# Mutations at the interface of an antibody Fv and PqqD

The target is coenzyme PQQ synthesis protein D (PqqD) from Acidobacteriaceae.

Target sequence: MLTGNTTVQRVSHTIDAEFQDSLIMLDPVRGKYLALNAVGRRIWQLLEEPTTVDRLSATLLMEFDVPPTTCLDETRQLLERLSALELLQIDSHG

Starting Fv, numbered sequentially along each chain: VH: QVQLKESGPGLVAPSQSLSITCTVSGFSLSSRTMNWVRQPPEKGLEWLGMINKFGFTVYNSALKSRLSITKDNSKSQVFLKMNSLQTDDTARYYCAMNKDKGIIAYWGQGTLVTVSA VL: NIMMTQSPSSLAVSAGEKVTMSCKSSQSLSLDFTKKNYLAWYQQKPGQSPKLLIYWASTRASGVPDRFTGSGSGTDFTLTINSVQTEDLAVYYCHQGLDDYTFGGGTKLEIK

Here is the predicted structure of the unmutated complex.
């Protein structure tokens, strides 16, 4: 479970390709693909450097101009999905 | 100068689909969020949904199964489609642009859609 | 959905009087880490489209006279017009911008 003060960062081993407004990621370690929509692509970009869930969420709220609850729910769901796929580094010192 | 103009069918039979076009000028759809809001005669406002600058859509959850919002940045047009119309869908339909940060600021004049047998 | 309840539904005042109207939400409209209340006020004059007056509970939109003041936080919000002008005849709607956007039912202001 991710909290607002949890530090997260994406892994660096995926091979990424843009397709229309989507991002397609290959995990060569597991031999699997993941497709992200425009919001997910931006989240993936922001995860290049370590950040907290709260800081990531604040940035996305400023950029995406959607209802805040929608933005926060999309972000949480994607982070949980990336964590389950072992594509996310998590530092839970809190 | 920001301008928004809705164009719709006026009269639609029940069970049919509604299609409305919002034509904009004075800004780029690739930089702004657009909303659809309706107002039944003599009643209040109901938000239908939005499309942000990236093409991401959010819909009123009560109406989501009947709604589709799309846009064409090159034509400066935003489109609303609503399926399975009933008489209580009679309303003035507005397109509206966010100023920024989730704030609906600029409204078109609206177009009246009447759903009648 | 977050329900927005406005009161009174209508009121009539003389020009120059102070008017206060209420908007209550069924849940808090604040987010701690943004420090914002996602509440806006709109004015709709007869035959016109809505016009933004106030956003983030208390920030006046550009070009809005300073007689319009928004206040409140959490679930309870107030729009105040300190000295009503004849052109302020309108219905006033509150709006929550936190989730699945909803508007209040409106407060109709009449000038005697």
């Amino acid at each position: 479970m991710l909290t607002g003060n949890t530090t997260v960062q994406r892994v660096s081993h995926t091979i990424d390709a843009e397709f229309q407004d989507s991002l397609i990621m290959l995990d060569p370690v597991r031999g699997k693909y993941l497709a992200l929509n425009a919001v997910g692509r931006r989240i993936w970009q922001l995860l290049e450097e370590p950040t907290t869930v709260d800081r990531l969420s604040a940035t996305l709220l400023m950029e995406f101009d959607v209802p805040p609850t929608t933005c926060l729910d999309e972000t949480r769901q994607l982070l949980e999905r990336l964590s389950a796929l072992e594509l996310l580094q998590i530092d839970s010192h809190g | 100068q920001v301008q928004l103009k809705e164009s719709g069918p006026g009269l639609v039979a029940p069970s049919q689909s509604l299609s409305i076009t919002c034509t904009v000028s004075g800004f780029s759809l690739s930089s702004r969020t657009m909303n659809w809001v309706r107002q039944p005669p003599e009643k209040g406002l109901e938000w239908l949904g939005m499309i942000n600058k990236f093409g991401f859509t959010v819909y009123n959850s009560a109406l989501k199964s009947r709604l589709s919002i799309t846009k064409d940045n090159s034509k400066s047009q935003v489109f609303l489609k609503m399926n399975s119309l009933q008489t209580d869908d009679t309303a003035r339909y507005y397109c509206a642009m966010n100023k920024d940060k989730g704030i609906i600021a600029y409204w078109g004049q609206g177009t009246l859609v009447t759903v009648s047998a | 959905n977050i329900m927005m309840t406005q009161s009174p539904s209508s009121l009539a005042v003389s020009a120059g009087e102070k008017v206060t109207m209420s908007c209550k939400s069924s849940q808090s409209l604040s987010l701690d880490f943004t420090k914002k209340n996602y509440l806006a006020w709109y004015q709709q004059k007869p035959g016109q489209s809505p016009k933004l007056l106030i956003y983030w509970a208390s920030t006046r939109a550009s070009g809005v006279p300073d007689r319009f003041t928004g206040s409140g936080s959490g679930t309870d919000f107030t729009l105040t017009i300190n000295s009503v002008q004849t052109e302020d005849l309108a219905v006033y709607y509150c709006h929550q911008g936190l989730d699945d956007y909803t508007f209040g039912g409106g407060t109709k202001l009449e000038i005697k």

All structures and binding outcomes described here are computational predictions, not measurements.

## VH K101→L

Replacing VH K101 in CDR-H3 with leucine is predicted to boost binding. The lysine only grazes target D65, whereas the leucine rests against target L61 and M62 at the end of a helix. These nonpolar side chains probably suit a hydrocarbon partner better than a charged one. The candidate becomes the running best.

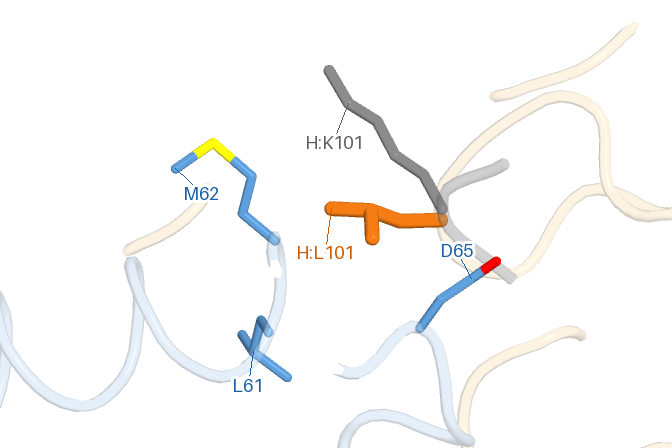
VH K101→L beside target L61, M62 and D65, with the old side chain gray, the new one orange and target residues blue. In every panel, a dashed line is a polar contact in that particular model; the discussion ignores those that don't recur across predictions.

## VL F33→L/D99→S/D100→E

With VL F33→L/D99→S/D100→E, the modelled interface improves. In CDR-L1, leucine keeps the phenylalanine's contacts with helical target residues D54, S57 and A58 but gives up L61 and L72. In CDR-L3, VL S99 adds a hydrogen bond to target T69, which the aspartate only lay against, while VL E100 remains at the fringe of target P67.

The new hydrogen bond may help, as may removing an acidic residue, but the contributions cannot be separated. All three mutations are carried forward.

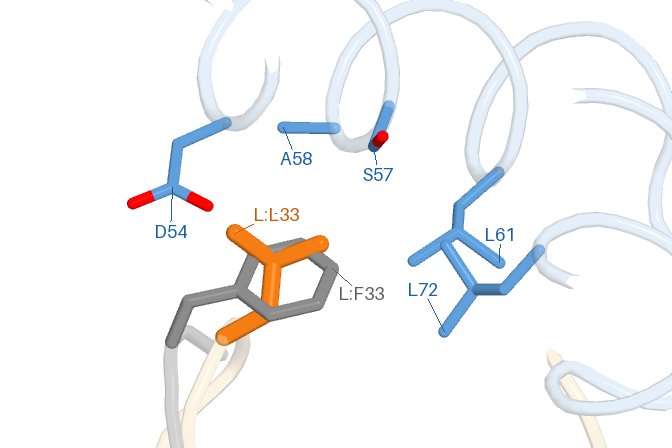
VL F33→L with target D54, S57, A58, L61 and L72.

## VL L33→Y

The VL L33→Y candidate is predicted to bind about as tightly as the running best. Tyrosine hydrogen-bonds to target D54 and recovers the contacts with L61 and L72. However, VL L31 shifts from target L72 to P68, VL Y38 leaves P68, and VL L98 loses a backbone hydrogen bond to target T69. The larger ring seems to gain at its neighbours' expense, and leucine is retained.

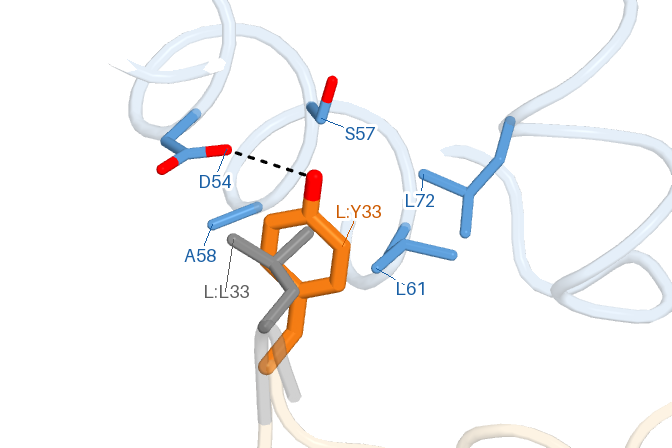
VL L33→Y with target D54, S57, A58, L61 and L72.

## VH F56→P/N98→G and VL S99→T

Combining VH F56→P/N98→G with VL S99→T is predicted to impair binding. Proline in CDR-H2 cannot reproduce the phenylalanine's packing against target V39 and V66, and glycine in CDR-H3 removes a hydrogen bond to target D65. VL T99 preserves the serine's interactions with T69.

VH T33 also loses a hydrogen bond to D65, VH L101 its packing there, and VH N52 its bond to the target F64 backbone. A looser hold on this target loop is a plausible cause, though no mutation is isolated. None is kept.

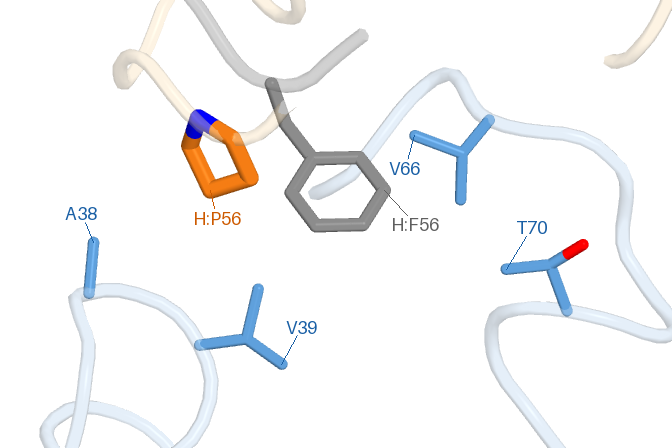
VH F56→P with target A38, V39, V66 and T70.

## VH T33→N

After VH T33→N in CDR-H1, the modelled interface deteriorates sharply. Threonine hydrogen-bonds to both the side chain and the backbone of target D65. Asparagine keeps only the side-chain interaction, although VH L101 gains a bond to D65 through its own backbone.

The contact changes look modest for so large a decline. The short, branched threonine may place its hydroxyl with a precision that the longer amide cannot match, and it stays in the running best.

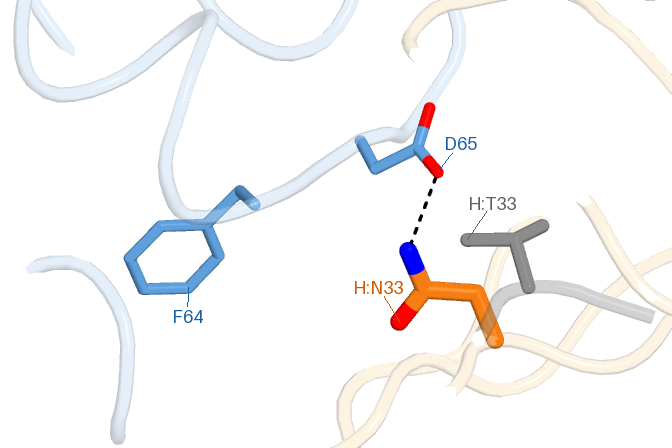
VH T33→N with target F64 and D65.

## VH L101→Y and VL Y38→G/L98→A

VH L101→Y together with VL Y38→G/L98→A underperforms in silico by a wide margin. The VH tyrosine trades contacts with target L61 and D65 for packing on M62 and a hydrogen bond to its backbone. Glycine at VL 38 in CDR-L1 leaves target P68 without its aromatic partner. Alanine at VL 98 in CDR-L3 loses both the leucine's packing on P68 and T69 and its backbone hydrogen bonds to T69, and VL S99 also loses its bond to T69.

Stripping support from the start of this target helix probably matters, although the VH mutation may contribute. The candidate is discarded.

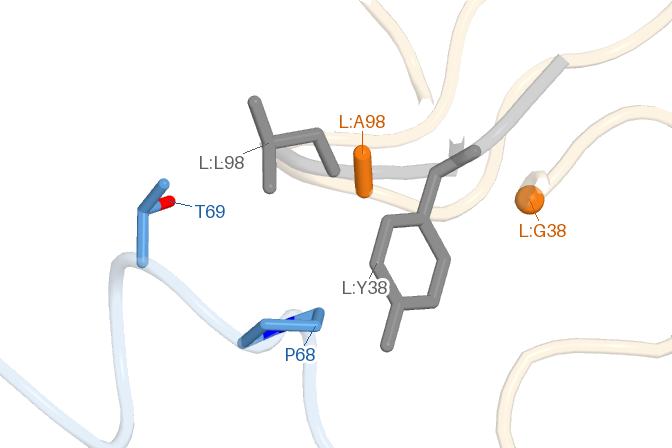
VL L98→A and Y38→G with target P68 and T69.

## VH F54→K

With VH F54→K in CDR-H2, the Fv is predicted to bind more weakly. Phenylalanine lies against target F64, while lysine finds no lasting partner, even with the acidic E63 nearby. A flexible, charged side chain appears to be a poor substitute for this aromatic pairing, so VH F54 remains.

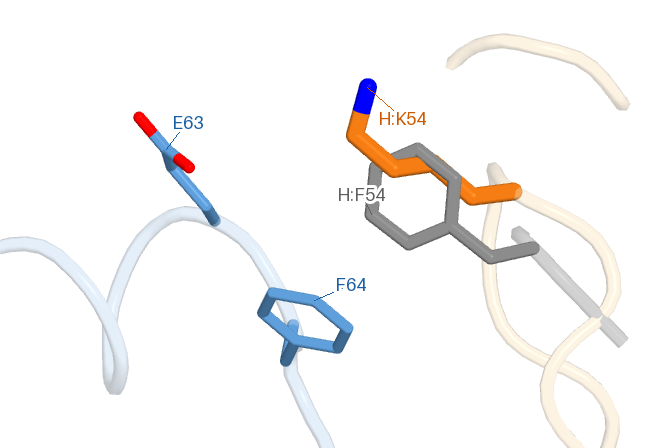
VH F54→K with target E63 and F64.

## VL G97→S

Serine in place of VL G97 in CDR-L3 outperforms the running best in silico. Both residues only skim target P67 and P68, so direct contacts do not explain the gain.

Elsewhere, VH F54 gains target A38, VH L101 moves from target L61 to M62, and VL L31 moves from target L72 to P68. VH N52 loses its bond to the target F64 backbone. Serine may restrict the flexibility of CDR-L3 and slightly reseat the Fv. The mutation is carried forward.

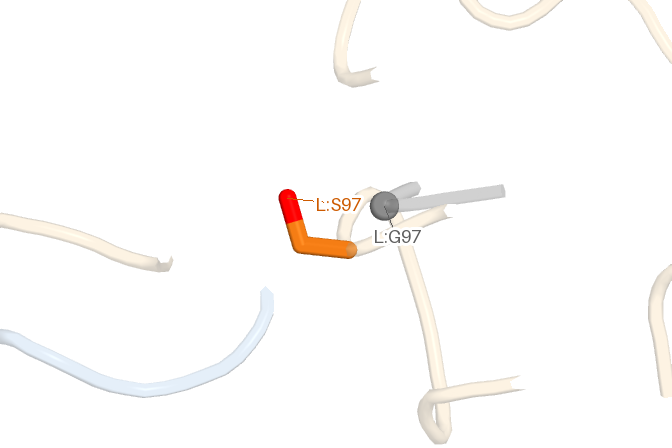
VL G97→S, with no target residue close enough to be drawn.

## VH S30→T

The CDR-H1 mutation VH S30→T leaves predicted binding essentially unchanged. Neither residue makes sustained contact with PqqD, so the added methyl group has no evident role at the interface. Serine is retained.

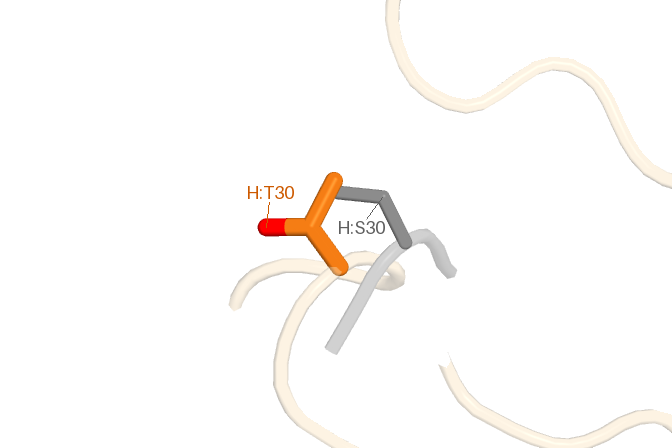
VH S30→T, with no target residue close enough to be drawn.

## VH F56→Y and VL L33→Q/S99→T

The combination of VH F56→Y and VL L33→Q/S99→T is predicted to diminish binding. VH Y56 gives up target T70, keeps V66 and E74, reaches A38, V39 and F64, and forms a hydrogen bond to E74. VL Q33 keeps target L61 but loses D54, and VL T99 lies against target T69 as the serine now does.

A polar amide beside L61, or the cost of desolvating the tyrosine hydroxyl, could outweigh the added contacts, but the cause is unresolved. The running best stands.

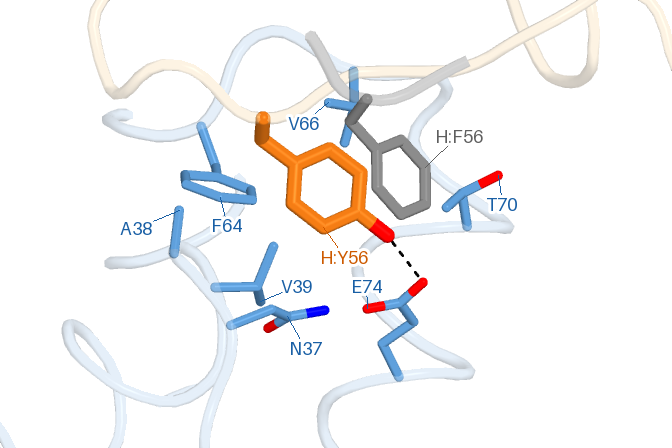
VH F56→Y with target N37, A38, V39, F64, V66, T70 and E74.

## VH F54→L/L101→Y and VL L98→N

Introducing VH F54→L/L101→Y and VL L98→N is predicted to impair binding severely. The complex is too uncertain for new contacts to be assigned. In the running best, VH F54 covers target A38 and F64, VH L101 meets M62 and D65, and VL L98 holds P68 and T69. Altering these separate supports at once may leave no well-defined fit. None of the mutations is adopted.

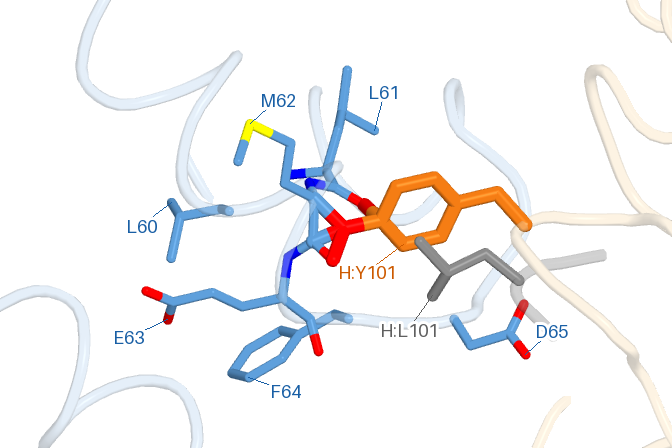
VH L101→Y with target residues L60 through D65.

## VH K99→L

VH K99→L in CDR-H3 makes no appreciable difference in silico. Neither side chain steadily engages the target. Unlike the same substitution at VH 101, this one apparently finds no nonpolar target surface to cover, and lysine stays.

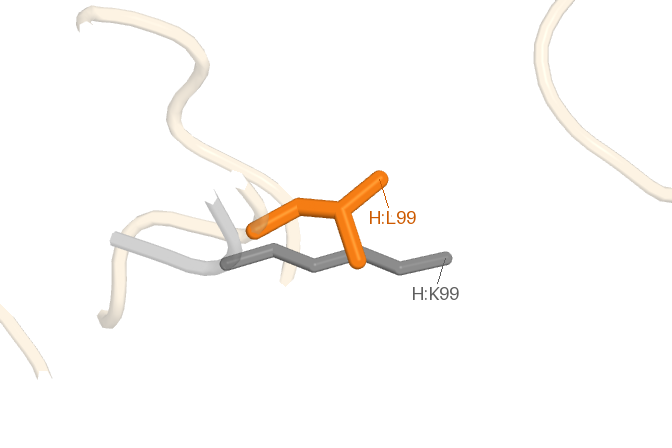
VH K99→L, with no target residue close enough to be drawn.

## VH M50→H and VL S97→W/L98→Y

The candidate carrying VH M50→H and VL S97→W/L98→Y is predicted to bind far more weakly. Histidine in CDR-H2 loses the methionine's packing on target V66 and P67 and only brushes D65. VL W97 adds no substantial contact despite its size. VL Y98 keeps the backbone-to-backbone bond with target T69 but loses the other hydrogen bond there, along with the contact with P68.

VH F56 also leaves target V66, T70 and E74 for A38. Together, the bulkier rings seem to disturb the fit around the target's prolines, and the candidate is dropped.

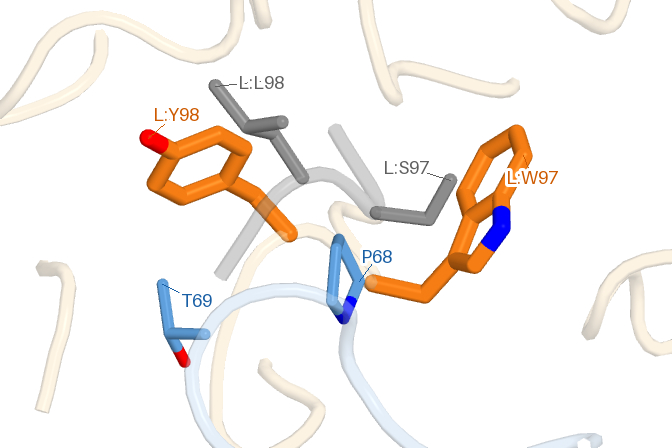
VL L98→Y and S97→W with target P68 and T69.

## VL Y38→F

Predicted binding holds level with VL Y38→F. Phenylalanine rests on target P68 just as tyrosine does, suggesting that the hydroxyl is dispensable. Small shifts, including a restored bond from VH N52 to the target F64 backbone and the loss of target L61 by VL T34, bring no net benefit. The running best keeps tyrosine.

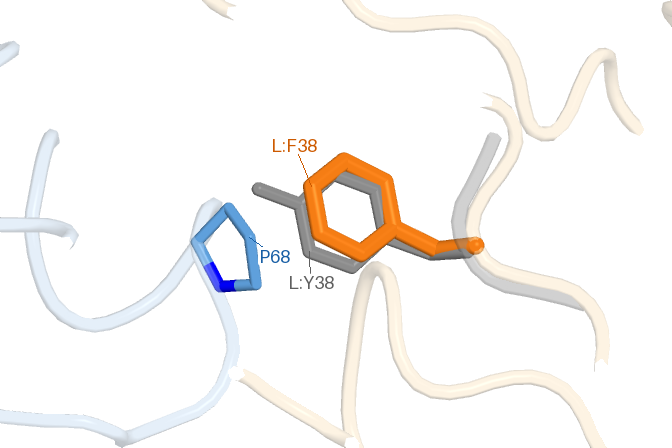
VL Y38→F with target P68.

## VL Y38→V

With VL Y38→V, the modelled interface deteriorates. Valine makes no stable contact with target P68, and VL T34 again loses L61. The comparison with phenylalanine, which shares that second loss, suggests that hydrophobicity alone is insufficient and that the position needs the reach and flat face of a ring. Valine is not adopted.

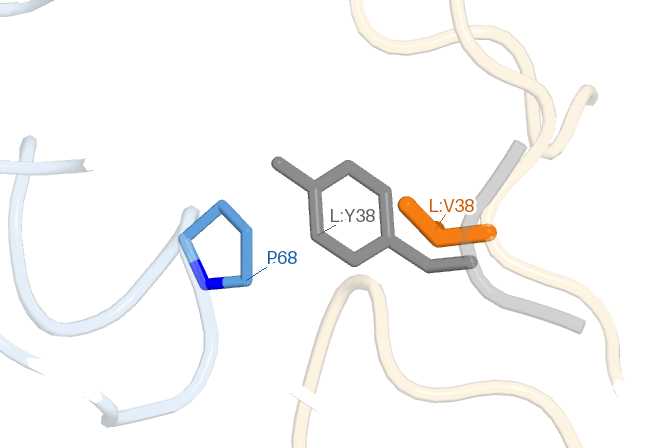
VL Y38→V with target P68.

## The resulting Fv

The best design overall carries VH K101→L and VL F33→L/G97→S/D99→S/D100→E. It is predicted to bind much more tightly than the starting Fv, with moderate confidence in the modelled interface.

Final sequence: VH: QVQLKESGPGLVAPSQSLSITCTVSGFSLSSRTMNWVRQPPEKGLEWLGMINKFGFTVYNSALKSRLSITKDNSKSQVFLKMNSLQTDDTARYYCAMNKDLGIIAYWGQGTLVTVSA VL: NIMMTQSPSSLAVSAGEKVTMSCKSSQSLSLDLTKKNYLAWYQQKPGQSPKLLIYWASTRASGVPDRFTGSGSGTDFTLTINSVQTEDLAVYYCHQSLSEYTFGGGTKLEIK

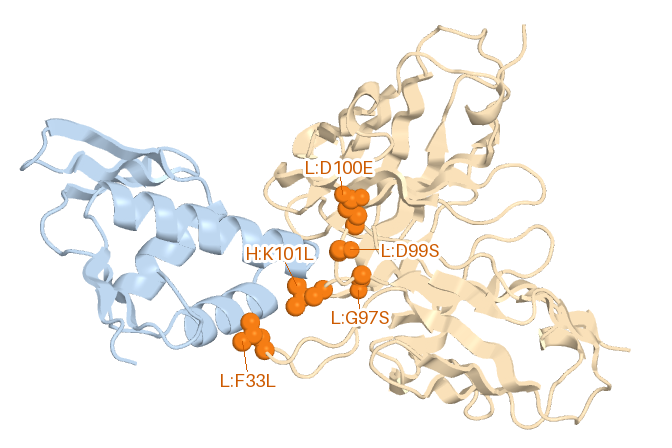
The final complex, with PqqD pale blue, the Fv pale orange and side chains that differ from the start shown as orange spheres.

## What the predictions favor against PqqD

The modelled interface centres on the target loop from F64 to P67 and its flanking helices. Target D65 is held by hydrogen bonds from VH T33, VH N98 and the VH G102 backbone, with threonine strongly preferred to asparagine at VH 33. Around it, the predictions favor nonpolar side chains: phenylalanine at VH 54 against target F64, and leucine at VH 101 beside L61 and M62. VH M50 and F56 cover target V66, although their importance is inferred only from combined mutations.

At the start of the following helix, target P68 favors an aromatic ring at VL 38, while VL L98 supplies packing and backbone bonds to T69. Serine is preferred to glycine at VL 97, and VL 33 accepts leucine or tyrosine.

The predictions argue against lysine at VH 54 or 101, small side chains at VL 38, and replacing several core residues at once. The substitutions tried at VH 30 and 99, away from the target, offer no predicted gain, and an extra hydrogen bond is no guarantee of one when the surrounding fit changes.